Q: The target is an HMA domain-containing protein from Kingella kingae, or possibly one domain of it: MQSILVQHSGSEAMPCRITFYCLMKELFMAQSKFTVGGMGGKADADRLVEQTSSVAGVKFVNANHEGGYVVVTHGDDFDEAAFKAAVGAAGFSV

The starting design is an 83-residue minibinder: SDFREKVTELVIALLQDDPDALRRIMKEMIKEDPDRGFNFIQILMRKLGLEEEANKFWESGNPDKLSKDLMRKMVKKFRELMQ

A model of the two together, with the target as the first chain:
């Protein structure tokens, strides 16, 4: 059972035809995987997602507490050090 | 192969209205990098308006849940975005 919190940082002020362009842009965003210790259940995974979703450059954070990992979808401005600090501040190891 | 190259192949399958190719490419993405593959595919499902299907897929952790019916739904939704 995995926790998903979608952080909308996109500016979709354009009509339906531009939605295709926005989809293409998001599909090619980078994904980074981090091994995360200390998630004992879904509540921990939800808290990790909540605590890390506002980090610079983060678009999506998906946590798998059973597998002990998180996958971050992010832009080129992703602040990995800030992400790891946020994971630590939430009470997990990374 | 590079994960970005697989994303390119997947987009081509969507543009070609080819659900069989889409299913094969998605299974290959999961086989090569399960964590990134599952994550990418569930995000794509959500962006296509298939949020409930994305939740079930992500929760299952099982690439065999990429059914033919689901692939046809994804291609249909993608085609609707192009209109």
């Amino acid at each position: 059972m995995q926790s998903i919190l979608v952080q909308h940082s996109g500016s979709e002020a354009m009509p339906c035809r531009i939605t295709f362009y926005c989809l293409m842009k998001e599909l090619f965003m980078a994904q980074s995987k981090f091994t995360v210790g200390g998630m004992g259940g879904k509540a921990d995974a939800d808290r990790l997602v909540e605590q890390t979703s506002s980090v610079a450059g983060v678009k999506f954070v998906n946590a798998n507490h059973e597998g002990g990992y998180v996958v971050v979808t992010h832009g080129d401005d992703f602040d990995e050090a800030a992400f790891k600090a946020a994971v630590g501040a939430a009470g997990f190891s990374v | 192969s590079d994960f970005r190259e697989k994303v390119t192949e997947l987009v081509i399958a969507l543009l070609q209205d080819d659900p069989d190719a889409l299913r094969r490419i998605m299974k290959e993405m999961i086989k090569e990098d399960p964590d990134r593959g599952f994550n990418f595919i569930q995000i794509l499902m959500r962006k296509l308006g298939l949020e409930e299907e994305a939740n079930k897929f992500w929760e299952s952790g099982n690439p065999d849940k990429l059914s033919k019916d689901l692939m046809r739904k994804m291609v249909k939704k993608f085609r609707e975005l192009m209109q």

What does the site look like?

A: It spans a helical patch, including target F20, L23, E26 and L27, and strands carrying target Q31, K33, F60, N62 and Y69. All structures and binding effects here are computed rather than measured.

Q: Each step alters the best design so far, the parent sequence. The first replacement is F78E in binder helix 5, whose contacts are unknown because the starting design has no reliable pose. Should I expect it to boost binding?

A: No, expect a decline. The variant cannot be placed reliably either, so contacts offer no explanation. F78 stays.

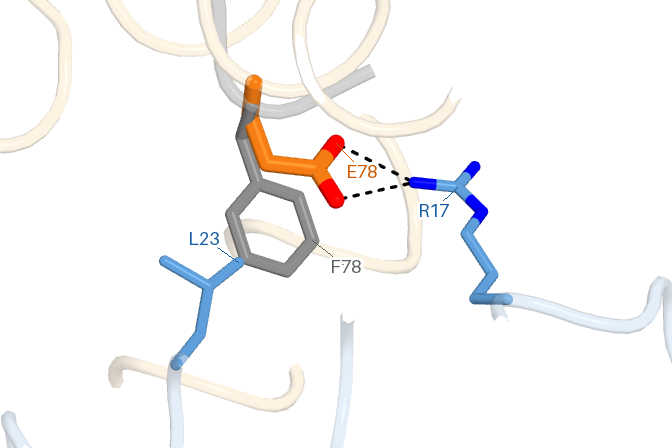
F78E near target R17 and L23, with the old binder laid onto the new pose, the old side chain gray, the new one orange and target residues blue. Only one of the repeated predictions is pictured each time, with dashes for its possible hydrogen bonds; the description keeps to bonds found in a majority of the models.

Q: Is N39S in helix 3, again with no known contacts beforehand, tolerated without loss of affinity?

A: Yes, and predicted affinity even improves, so it enters the parent sequence. A credible pose appears, with binder S39 hydrogen-bonding to target N62 and resting against N62 and V71. A smaller polar side chain probably fits more easily against these strands.

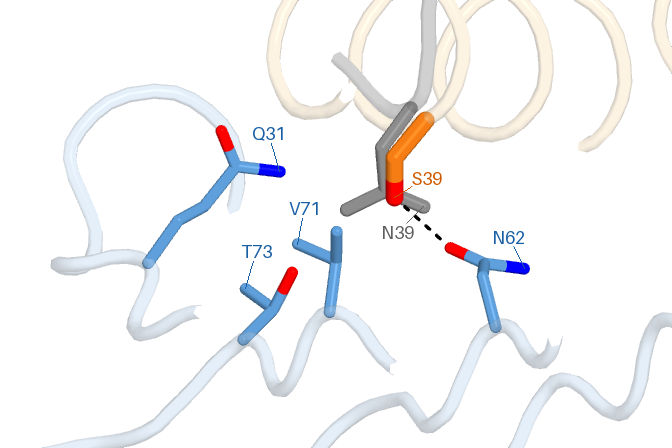
N39S with target Q31, N62, V71 and T73.

Q: W58 in binder helix 4 lies against target N62, A63 and N64. Does W58Q leave binding intact?

A: No, it severely impairs predicted binding, and the pose becomes uncertain. Glutamine likely cannot replace the broad surface that tryptophan lays over the strand.

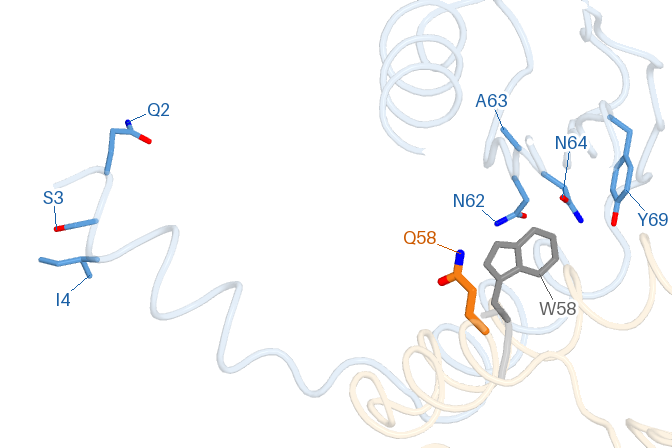
W58Q with target N62, A63, N64 and Y69.

Q: L15 in binder helix 1 only grazes target F20. Should I expect a boost from L15S?

A: No, expect essentially no change. Serine makes no lasting target contact, and the leucine's light touch apparently contributes little. The parent sequence keeps L15.

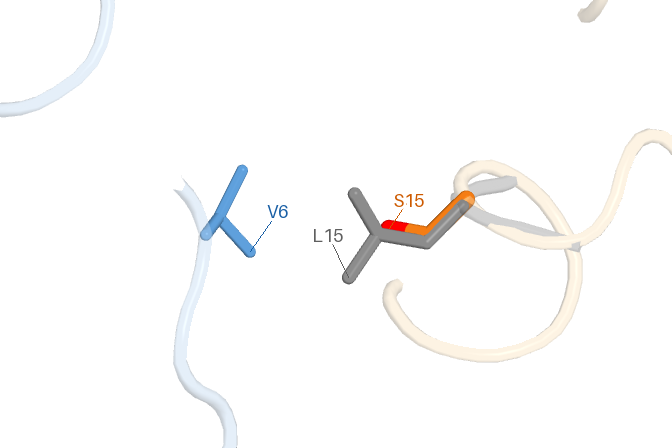
L15S near target V6, with the old binder laid onto the new pose.

Q: F40 in binder helix 3 rests on target L27. Is F40G tolerated without loss of affinity?

A: No, computed affinity drops, and the binder has no dependable placement. Glycine removes the side chain covering target L27 and may also loosen the helix.

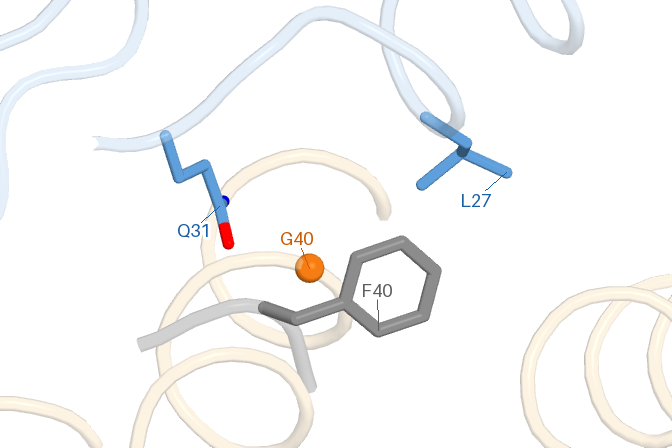
F40G with target L27 and Q31.

Q: L81 in binder helix 5 just brushes target L23. Does L81R leave binding intact?

A: No, it impairs modelled binding and leaves the pose unresolved. So faint a contact hardly explains that, though a long charged side chain may be unwelcome beside this hydrophobic patch.

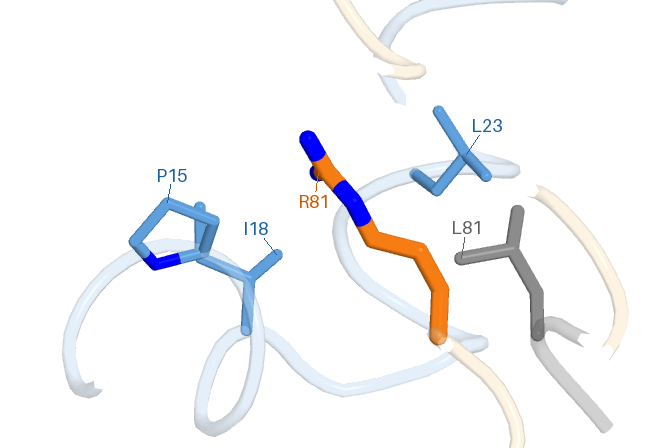
L81R with target P15, I18 and L23.

Q: K47 in binder helix 3 touches target L23 and F60 and forms a salt bridge with E26. Is K47A likely to strengthen binding?

A: No, a decline is predicted. Alanine scarcely reaches target L23 and E26. Lysine seems to serve twice here, with its hydrocarbon stem supplying packing and its charged tip pairing with the glutamate.

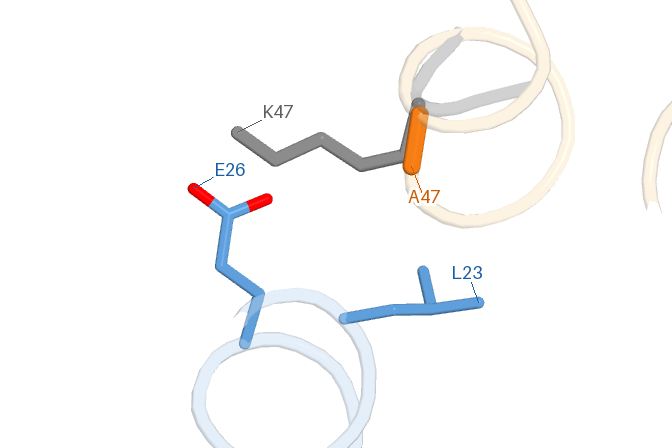
K47A near target L23 and E26, with the old binder laid onto the new pose.

Q: This step returns to binder W58, on target N62, A63 and N64. Is W58N tolerated?

A: No, the predicted loss of affinity is large, and no trustworthy pose emerges. Both amides fare badly, which suggests that hydrogen-bonding groups cannot substitute for the large ring, even opposite the target's asparagines.

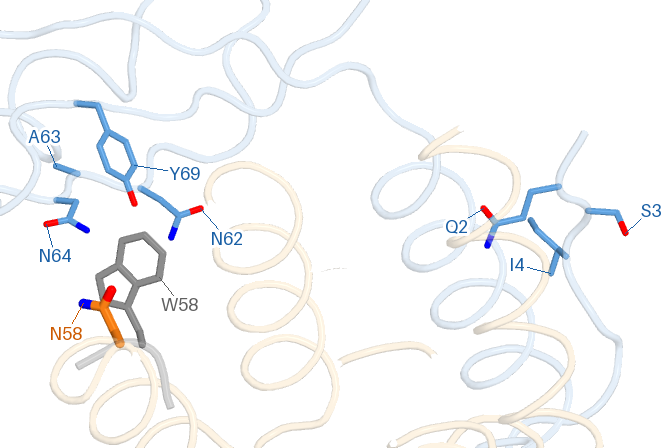
W58N with target N62, A63, N64 and Y69.

Q: Binder S39 hydrogen-bonds to target N62 and sits against V71. Does S39F leave binding intact?

A: No, computed binding falls sharply, and the placement becomes unclear. With serine ahead of both asparagine and phenylalanine, limited room is the likeliest reason.

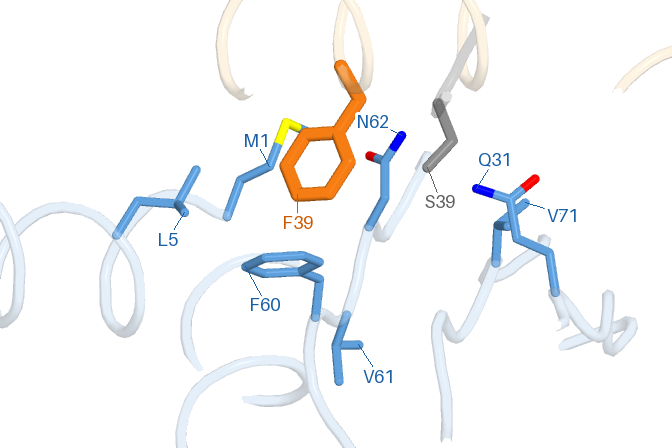
S39F with target Q31, F60, N62 and V71.

Q: V7 in binder helix 1 nestles against target L27 and F28. Should I expect V7M to boost binding?

A: No, expect it to weaken. Methionine keeps target F28 but loses L27, and binder S39 stops packing against target N62. The longer side chain may nudge the binder out of position.

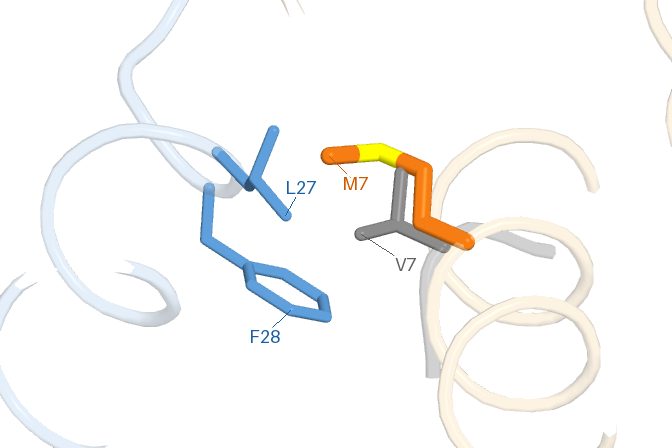
V7M with target L27 and F28.

Q: Is V7L, replacing that same valine on target L27 and F28, tolerated without loss of affinity?

A: No, predicted affinity is lost here too. Leucine also touches only target F28. Since all three side chains are hydrophobic, valine's compact, branched shape is probably what matters.

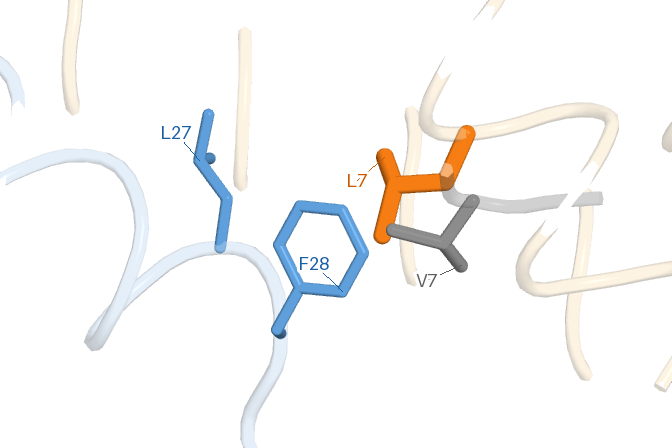
V7L with target L27 and F28.

Q: G61, in a binder loop, has no consistent target contact. Does G61Q leave binding intact?

A: Yes, and it improves modelled binding, joining N39S in the parent sequence. Binder Q61 hydrogen-bonds to target N64, apparently spanning a gap that glycine cannot.

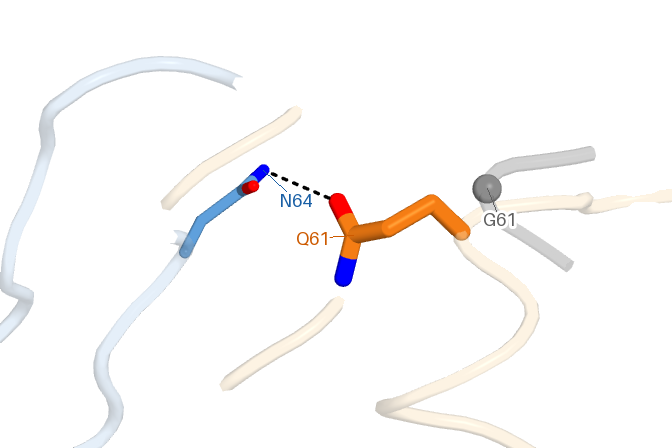
G61Q with target N64.

Q: D35 in binder helix 3 contacts target K33 and Y69, with a salt bridge to K33. Should I expect a boost from D35R?

A: No, expect a steep decline, with no reliable pose. Arginine would put a bulky positive group beside target K33, so repulsion or crowding is plausible.

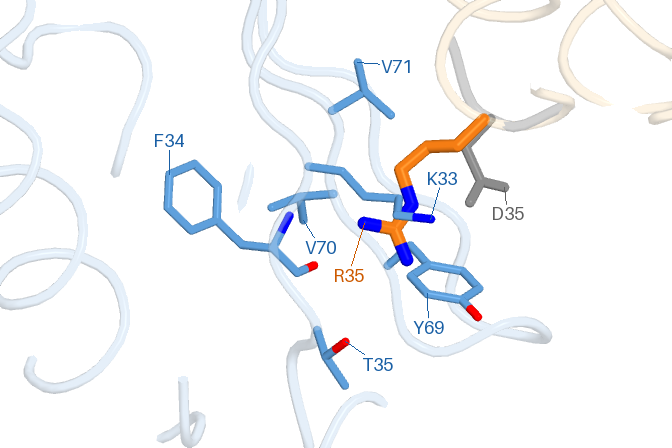
D35R near target K33, Y69 and V71, with the variant laid onto the earlier design's pose.

Q: Binder F40 still rests on target L27. Is F40K tolerated without loss of affinity?

A: Yes, and predicted affinity improves greatly, so the replacement is kept. K40 lies along target L27 and Q31 and hydrogen-bonds to the backbone of L27 and M29. Binder R36 gains a hydrogen bond to the target's Q31 backbone, while binder S39 loses its packing against target N62. Lysine's stem probably preserves the hydrophobic contact while its tip satisfies carbonyls exposed at the end of the target helix.

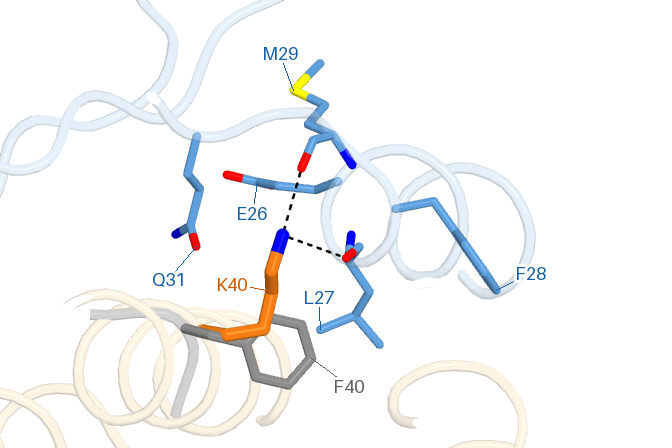
F40K with target L27, M29 and Q31.

Q: With binder K40 touching target L27 and Q31 and bonding to the L27 and M29 backbone, does K40Q leave binding intact?

A: No, it impairs computed binding. Glutamine retains only the bond to target L27. Binder R4 gains a hydrogen bond to the target's F28 backbone, but binder I43 and W58 lose contact with target F60 and Y69, respectively. Lysine's reach and charge seem to suit this helix end better, and K40 stays.

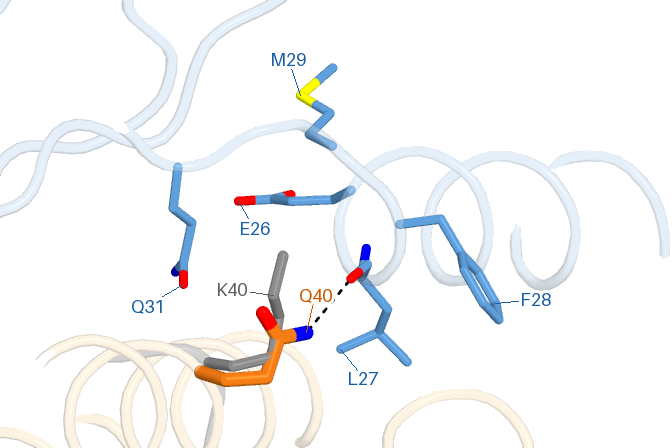
K40Q with target L27, F28, M29 and Q31.

Q: Binder D35 now hydrogen-bonds to target Y69, besides touching Y69 and K33 and pairing with the charge of K33. Should I expect D35P to boost binding?

A: Yes, a boost is predicted, and it is carried forward. Proline sits against target K33 and Y69 without either polar bond. Binder Q61 gains a hydrogen bond to target Y69, which binder W58 no longer touches. The salt bridge thus looks dispensable, and a compact, rigid ring may fit where arginine's bulk and charge do not.

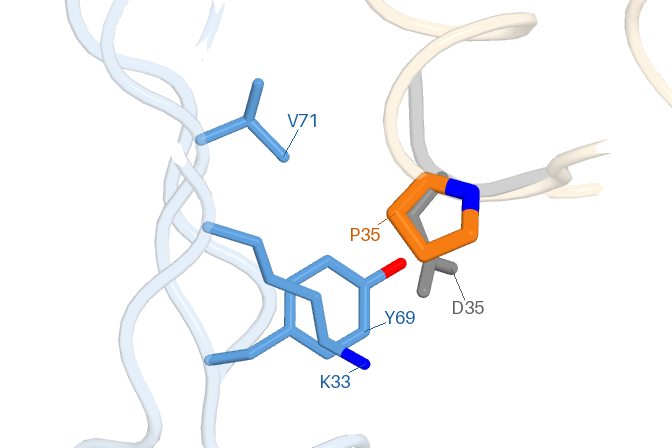
D35P with target K33, Y69 and V71.

Q: Which design comes out best overall?

A: The one combining D35P, N39S, F40K and G61Q, which has a confidently modelled interface and far better predicted binding than the start: SDFREKVTELVIALLQDDPDALRRIMKEMIKEDPPRGFSKIQILMRKLGLEEEANKFWESQNPDKLSKDLMRKMVKKFRELMQ

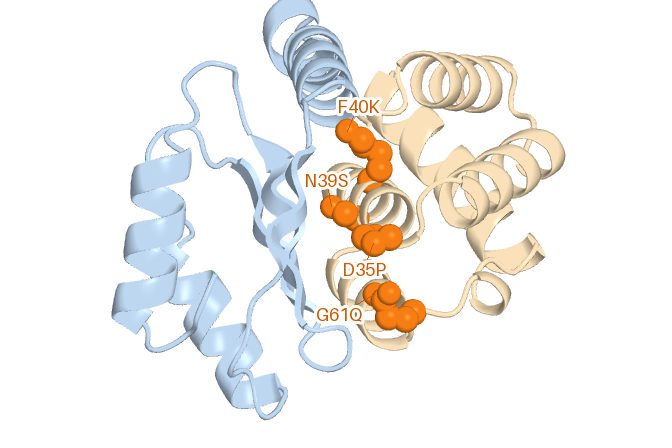
The final complex, with the target pale blue, the binder pale orange and side chains that differ from the start as orange spheres.

Q: What does this target want from a binder?

A: The predictions favor an interface centered on binder helix 3: compact proline at 35 against target K33 and Y69, small polar serine at 39 bonding to target Q31 and N62, lysine at 40 reaching the target's L27 and M29 backbone, and lysine at 47 pairing with target E26.

Around that helix, they favor valine at 7 against target L27 and F28, tryptophan at 58 over target N62 to N64, and glutamine at 61 for a hydrogen bond. Binder F78 and L81 end up adding hydrophobic contact along the target helix bearing T19, F20 and L23. Binder V11, I43, L44 and M82 also touch the target, though no replacement tests them.

The predictions argue against larger side chains at binder positions 7 and 39, amides at 58, arginine at 35 or 81, glutamate at 78, and shortening the lysine at 40 or 47.